Substitutions in a minibinder against an Aha1-like protein from Rhodobacterales

The target is an Activator of Hsp90 ATPase homologue 1/2-like C-terminal domain-containing protein from Rhodobacterales.

Target sequence: MTEPIVKTIVVNAAPQRAFDVFVNRIAKWWPLDGHAVSAAQGQPALAVVIEPRVGGAVYETMFDGTRSDWGEVLVFEENKRLAFSWHPGTNKDRPTRVEVAFESQGDQQTKVTLTHSGWEVWATEASGKRTGYDSGWDHVLGECYARAVMN

Starting minibinder: GDDGLEDNPEVRELFRRHPDLRRQYRRVVRELRRRGEPTTLMNIVRNIRFPSYRFLYEILKELSKILGREIDPMAYLWAFRLRR

Predicted starting complex, target first:
Amino acid sequence: MTEPIVKTIVVNAAPQRAFDVFVNRIAKWWPLDGHAVSAAQGQPALAVVIEPRVGGAVYETMFDGTRSDWGEVLVFEENKRLAFSWHPGTNKDRPTRVEVAFESQGDQQTKVTLTHSGWEVWATEASGKRTGYDSGWDHVLGECYARAVMN
Amino acid sequence: GDDGLEDNPEVRELFRRHPDLRRQYRRVVRELRRRGEPTTLMNIVRNIRFPSYRFLYEILKELSKILGREIDPMAYLWAFRLRR
């Protein structure tokens, strides 16, 4: 059994800002030149979008202007919790799940917890796939997102 | 483990076309074995120096086809940090 990835950071912002930066400003902090389908073509993505509602798409605008879907929003609790399915560059019928929780710590601080789960649908490839994402979230969440929130 | 990929003649042909990749694969397999670490494809690939994400992606796509495995190249791109 491949256990969920769990990443926790504390950011110096209220939950409203932490959530807003994550959802509405994702194109400004996501590492577009390495963590996108466009990067497999040697080019940076132009944008990343989360449509802010249940059933909304999560997608990149590729370097050539075409849309590549990464997933769909499953939970949208404004300022508290976001979840989406996750299948960038892979079969959308076998997604994993990413959930991000925003918990106030008082004094303009928020504990942000990212959980990436659902690895079992990949059977023998699940462990390798999880390992790649585990290290990648340290960069994407722990460095890129965190920097954006605290600036 | 994936330390036996060269038992497959199609992998040997891929490596013939990319001798630096073959050299690094063999070196990394030896190092992982010496350290007692798992010789999974992810562990091997994350220790190889690739010239670009495009090359990494193309190699993984070819390996997926050769091995009949649903290798997700995106997971590998996430583990690999070219620019850092």

All structures and binding outcomes here are computed predictions, and none comes from an assay.

The first variant carries Asp72Glu in a binder loop and is classed as strongly affinity-reducing in the prediction. Asp72 rests against target Thr90 and forms a salt bridge with target Lys129, whereas the glutamate variant has no reliable placement on the target. The charge is unchanged, so the extra methylene is the likely difficulty.

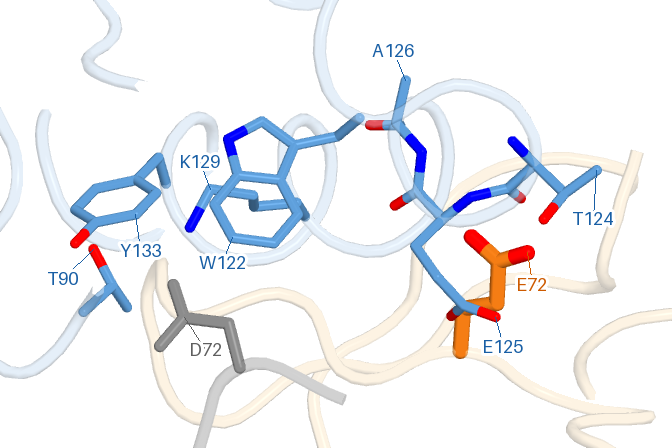
Asp72Glu overlaid on the earlier pose near target Thr90 and Lys129, with the old side chain gray, the new one orange and target residues blue. In every panel, a dashed line is a polar contact in that particular model; the text counts only contacts that most of the models share.

Modeled next is Asp72Gln, which appears to impair binding severely. Glutamine is as long as glutamate and lacks the charge to form a salt bridge with target Lys129. Again, no convincing complex emerges.

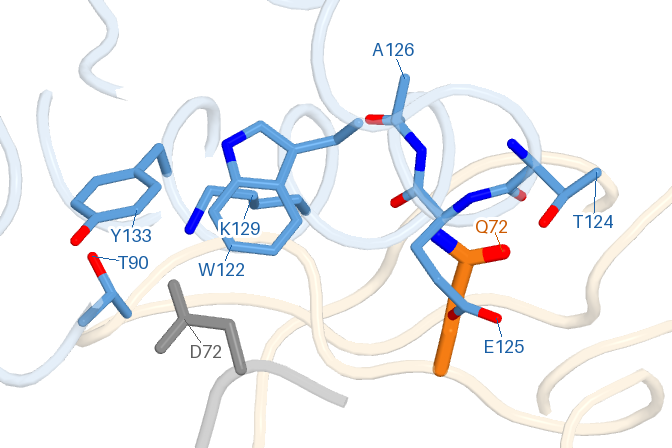
Asp72Gln overlaid on the earlier pose near target Thr90, Trp122 and Lys129.

Together, Arg54His, Ile71Arg and Asp72Trp are a large predicted loss for binding. Originally, Arg54 in the binder's fourth helix meets target Gln41, and Ile71 only grazes target Glu125. The variant's position is unresolved. Replacing the acid beside target Lys129 with a bulky indole could be enough, but the substitutions cannot be separated.

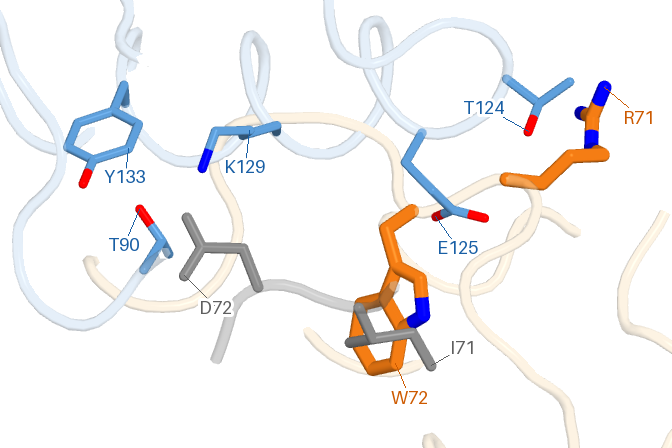
Ile71Arg and Asp72Trp overlaid on the earlier pose near target Thr90, Glu125 and Lys129.

Carrying Leu77Ile, the binder is expected to attach more firmly. Both side chains lie against target Ala40 from the binder's fifth helix, so the contacts do not explain the gain. Isoleucine's branch near the backbone may fit this small nonpolar patch better. This variant becomes the working design.

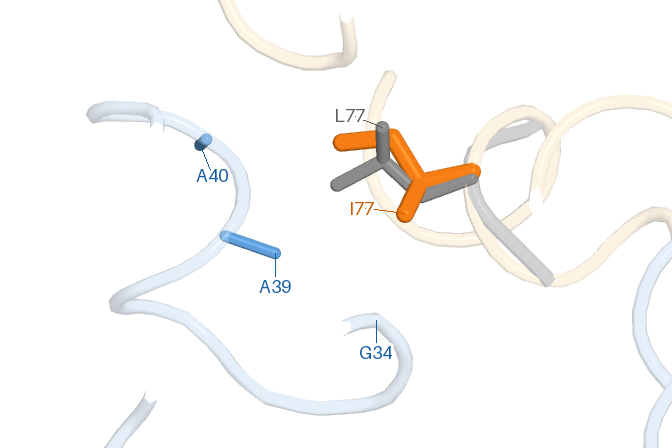
Leu77Ile beside target Gly34, Ala39 and Ala40.

Tyr57Phe, in the binder's fourth helix, strongly disfavors binding in the model. Tyr57 also leans on target Ala40, and without its hydroxyl the binder finds no dependable pose. No hydrogen bond from that hydroxyl to the target is evident, leaving the cause unclear.

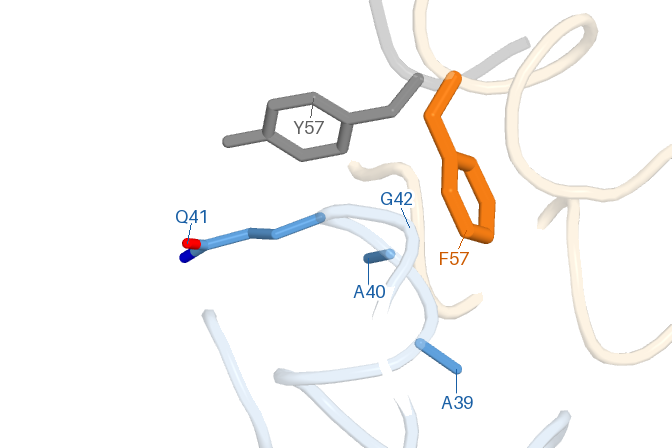
Tyr57Phe near target Ala39, Ala40 and Gln41.

The combination of Trp78Phe, Ala79Ser and Arg81Tyr is classed as affinity-enhancing by prediction. From the fifth helix, Trp78 sits in a largely aromatic pocket formed by target Trp30, His35, Trp86, Tyr133, Gly136, Trp137 and Val140. Phe78 no longer reaches Trp86, but keeps the rest and adds a backbone hydrogen bond with His35. Ser79 settles against target Gly132, which Ala79 only brushes in the working design. Neither residue at binder position 81 holds a steady contact here. The smaller ring may let the helix seat better, though this variant alone cannot assign credit. All three substitutions enter the working design.

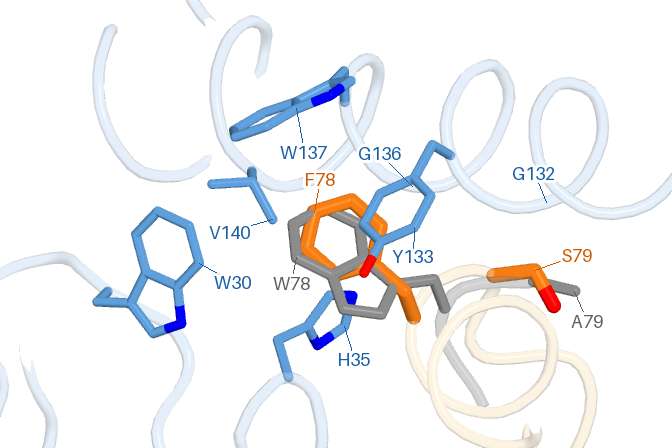
Trp78Phe and Ala79Ser among target Trp30, His35, Gly132, Tyr133 and Trp137.

The reversal Phe78Trp, modeled alone, appears to impair binding. Tryptophan regains target Trp86 but gives up the hydrogen bond with His35, and binder Ser79 loses its contact with target Gly132. This supports a contribution from Phe78 itself: alongside Ser79, a good fit seems to matter more than a longer reach into the pocket.

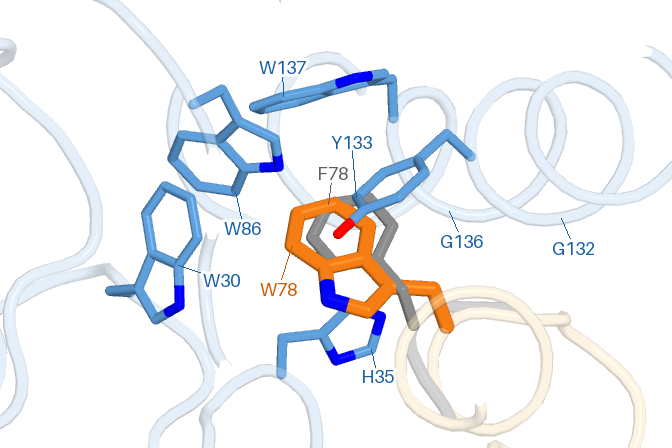
Phe78Trp among target Trp30, His35, Trp86 and Tyr133.

Tyr57Phe, now made in the updated working design, is a predicted loss for binding. This time the complex holds, and phenylalanine touches target Ala40 just as tyrosine does. The penalty is milder than before and still unexplained by the contacts.

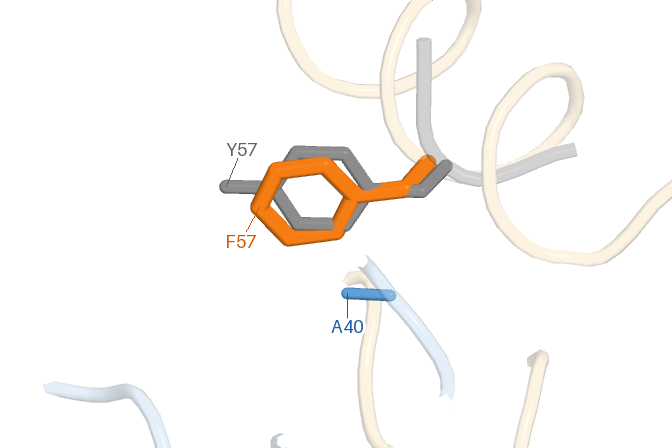
Tyr57Phe beside target Ala40.

With Arg69Glu, the binder is expected to attach far less firmly. Arg69, in the loop before the fifth helix, lies along target Glu125 and forms a salt bridge with it. The variant cannot be placed with confidence, plausibly because the reversed charge turns attraction into repulsion.

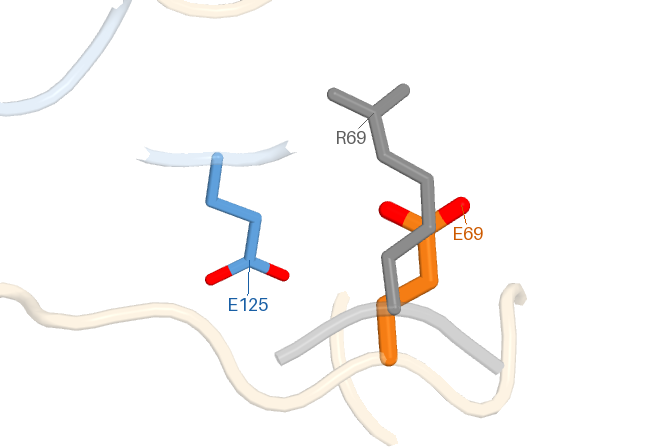
Arg69Glu beside target Glu125.

Met42Trp, Ser79Phe and Arg83Asn jointly disfavor modeled binding by a wide margin. Met42, in the binder's third helix, covers target Gly128, Thr131 and Gly132. Ser79 also meets Gly132, while Arg83 has no stable partner. The variant yields no trustworthy pose. Glycines let a binder approach the target helix closely, so either new ring could crowd it, although neither is tested alone.

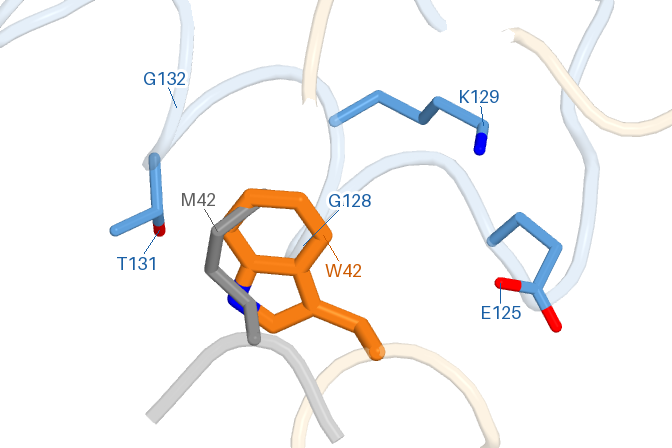
Met42Trp near target Gly128, Thr131 and Gly132.

Asp72Gln, applied to the current working design, is classed as sharply affinity-reducing in the prediction. Here Asp72 nestles against target Thr90 and Trp122 while pairing with Lys129. Glutamine again leaves the binding mode uncertain, so the changes in the fifth helix do not appear to relax the need for aspartate.

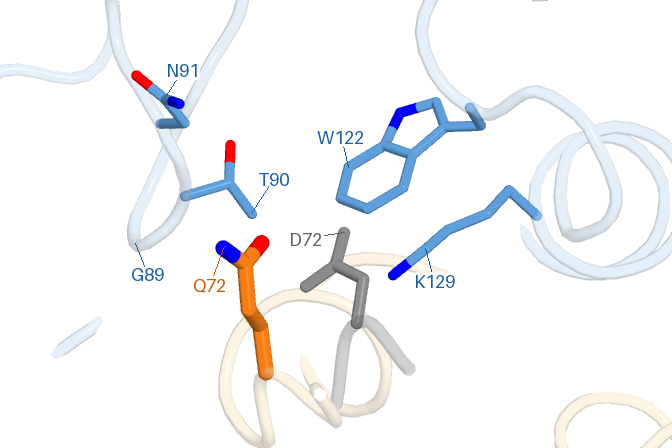
Asp72Gln near target Thr90, Trp122 and Lys129.

The next variant combines Arg69Glu, Ile77Phe and Phe80Leu, and appears to impair modeled binding greatly. Glu69 sits close to the like charge of target Glu125. Phe77 spreads over target Ala39 as well as Ala40, and Leu80 loses the faint touch of Phe80 on target His35. The neighbors shift too: binder Asp72 presses against target Lys129, binder Met74 trades target Val37 for His35 and Pro88, and binder Phe78 loses its hydrogen bond. Since Arg69Glu is so costly alone, repulsion is a likely contributor, and the other substitutions cannot be judged individually.

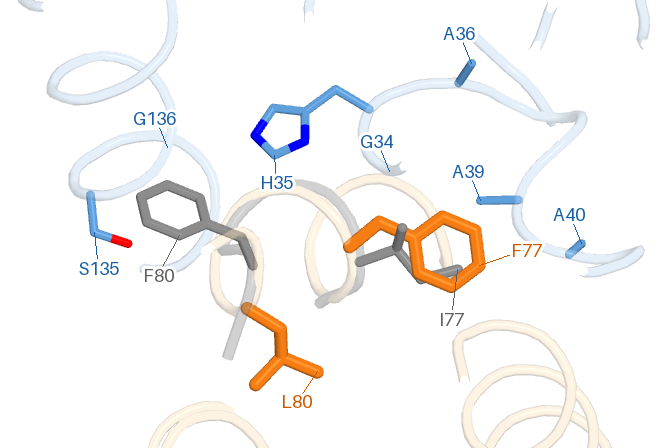
Ile77Phe and Phe80Leu near target His35, Ala39 and Ala40.

Glu70Asp is a predicted gain for binding. Both acids form a salt bridge with target Arg94 and rest against target Trp122, so no new partner accounts for it. The shorter side chain may hold the same pairing with less flexibility to give up. Asp70 joins the working design.

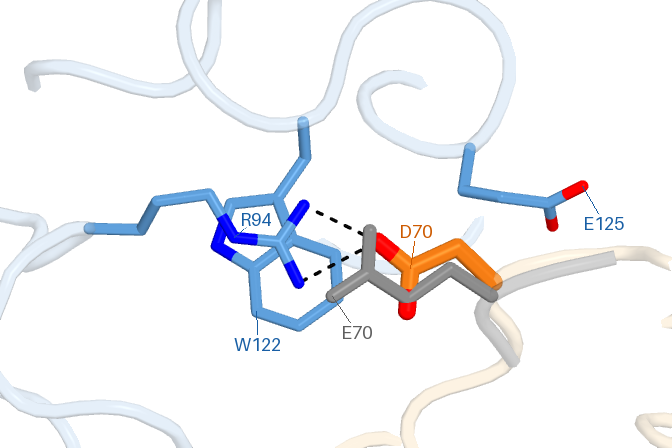
Glu70Asp near target Arg94, Trp122 and Glu125.

Carrying Tyr57Phe, Phe78Trp and Ser79Ala, the binder is expected to attach with about equal firmness. Phe57 stays on target Ala40, Trp78 exchanges the His35 hydrogen bond for contact with target Trp86, and Ala79 only skims target Gly132. Further along, binder Tyr81 gains a hydrogen bond to target Asp33, and binder Leu82 meets target Ser135 and His139. These additions may offset substitutions at 57 and 78 that are each unfavorable alone, or tryptophan may simply be better suited to an alanine neighbor. The working design is unchanged.

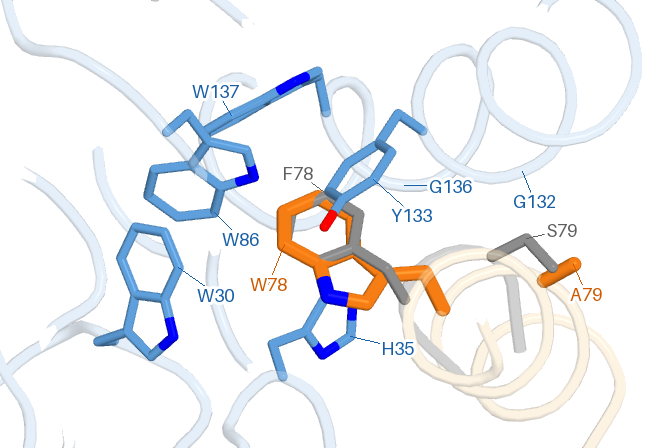
Phe78Trp and Ser79Ala among target His35, Trp86, Gly132 and Tyr133.

Asp72Ser in the binder loop heavily disfavors predicted binding. Serine is small but cannot keep the salt bridge with target Lys129, and the model settles on no clear pose. Taken with the glutamate and glutamine results, this suggests that the site needs both a short side chain and a negative charge.

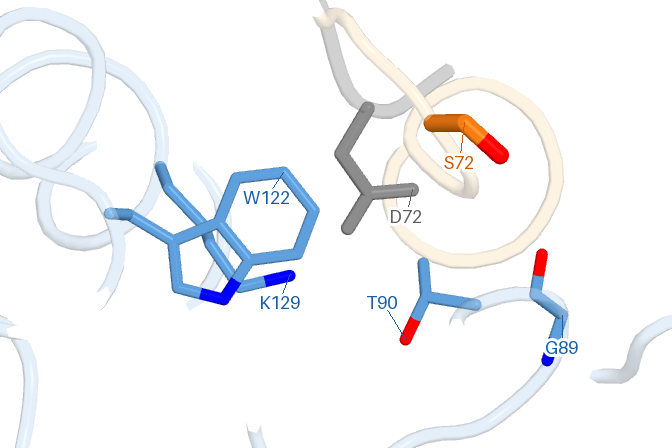
Asp72Ser overlaid on the earlier pose near target Thr90, Trp122 and Lys129.

Asp2Glu is classed as essentially affinity-neutral by prediction. Neither acid makes lasting contact with the target from the binder's N-terminal loop, which probably explains why an exchange so costly at position 72 matters little here. The working design keeps Asp2.

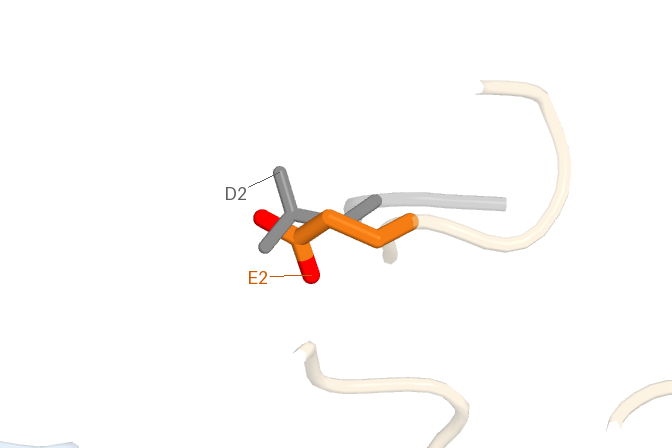
Asp2Glu, with no target residue near enough to be drawn.

Modeled together, Asp70Glu, Phe78Trp and Arg83Asn appear to impair binding. Glu70 retains target Arg94 and Trp122, and binder position 83 has no steady partner either way. Trp78 again reaches target Trp86 at the expense of the His35 hydrogen bond and of binder Ser79's contact with target Gly132. The loss agrees with the separate comparisons at 70 and 78, while the effect of Asn83 remains unknown.

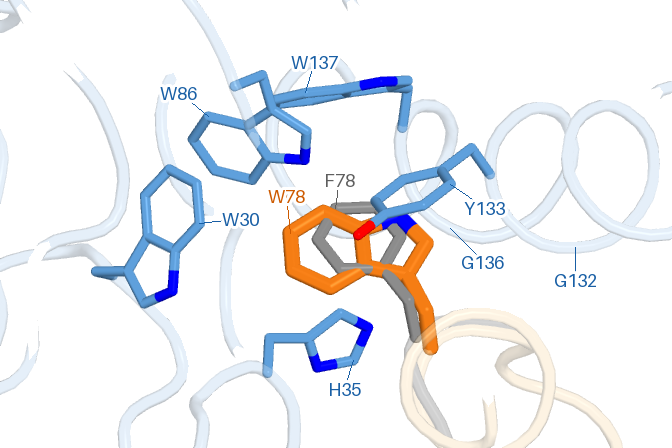
Phe78Trp among target His35, Trp86, Gly132 and Trp137.

The best design overall carries Glu70Asp, Leu77Ile, Trp78Phe, Ala79Ser and Arg81Tyr. It is predicted to bind far better than the starting minibinder, with a confidently modeled interface. In that complex, binder Tyr81 also lies against target His139, and binder Arg46 forms a hydrogen bond with target Ser135.

Final sequence: GDDGLEDNPEVRELFRRHPDLRRQYRRVVRELRRRGEPTTLMNIVRNIRFPSYRFLYEILKELSKILGRDIDPMAYIFSFYLRR

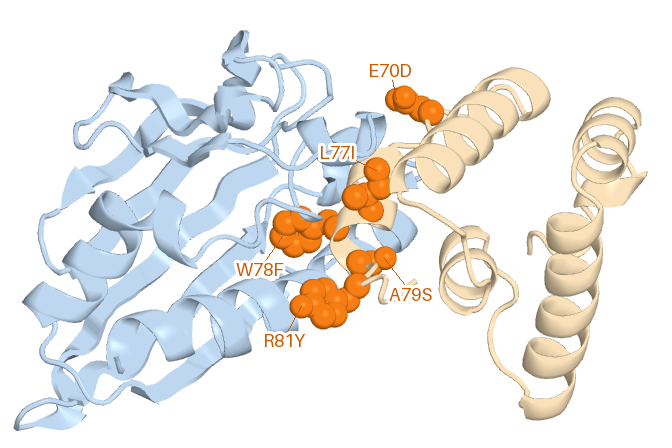
The final complex, with the target pale blue, the binder pale orange and side chains that differ from the start shown as orange spheres.

Against this target, the predictions favor a binder loop with closely matched charges: arginine at 69 for target Glu125, aspartate at 70 for target Arg94, and aspartate at 72 for target Lys129. Position 72 tolerates none of the replacements tried, even glutamate, and an acid at 69 is best avoided.

The target pocket around Trp30, His35, Tyr133 and Trp137 takes an aromatic residue at binder position 78, with phenylalanine preferred to tryptophan when serine follows it. Over target Ala40, the models favor isoleucine at 77 and tyrosine at 57. Binder Tyr53, Arg54, Met74 and Ala75 also support the interface, though their individual importance is untested. Facing the target's glycine-rich helix, flexible Met42 and a small residue at 79 are the safer predicted choices, and large rings there are suspect on the evidence of one combined variant.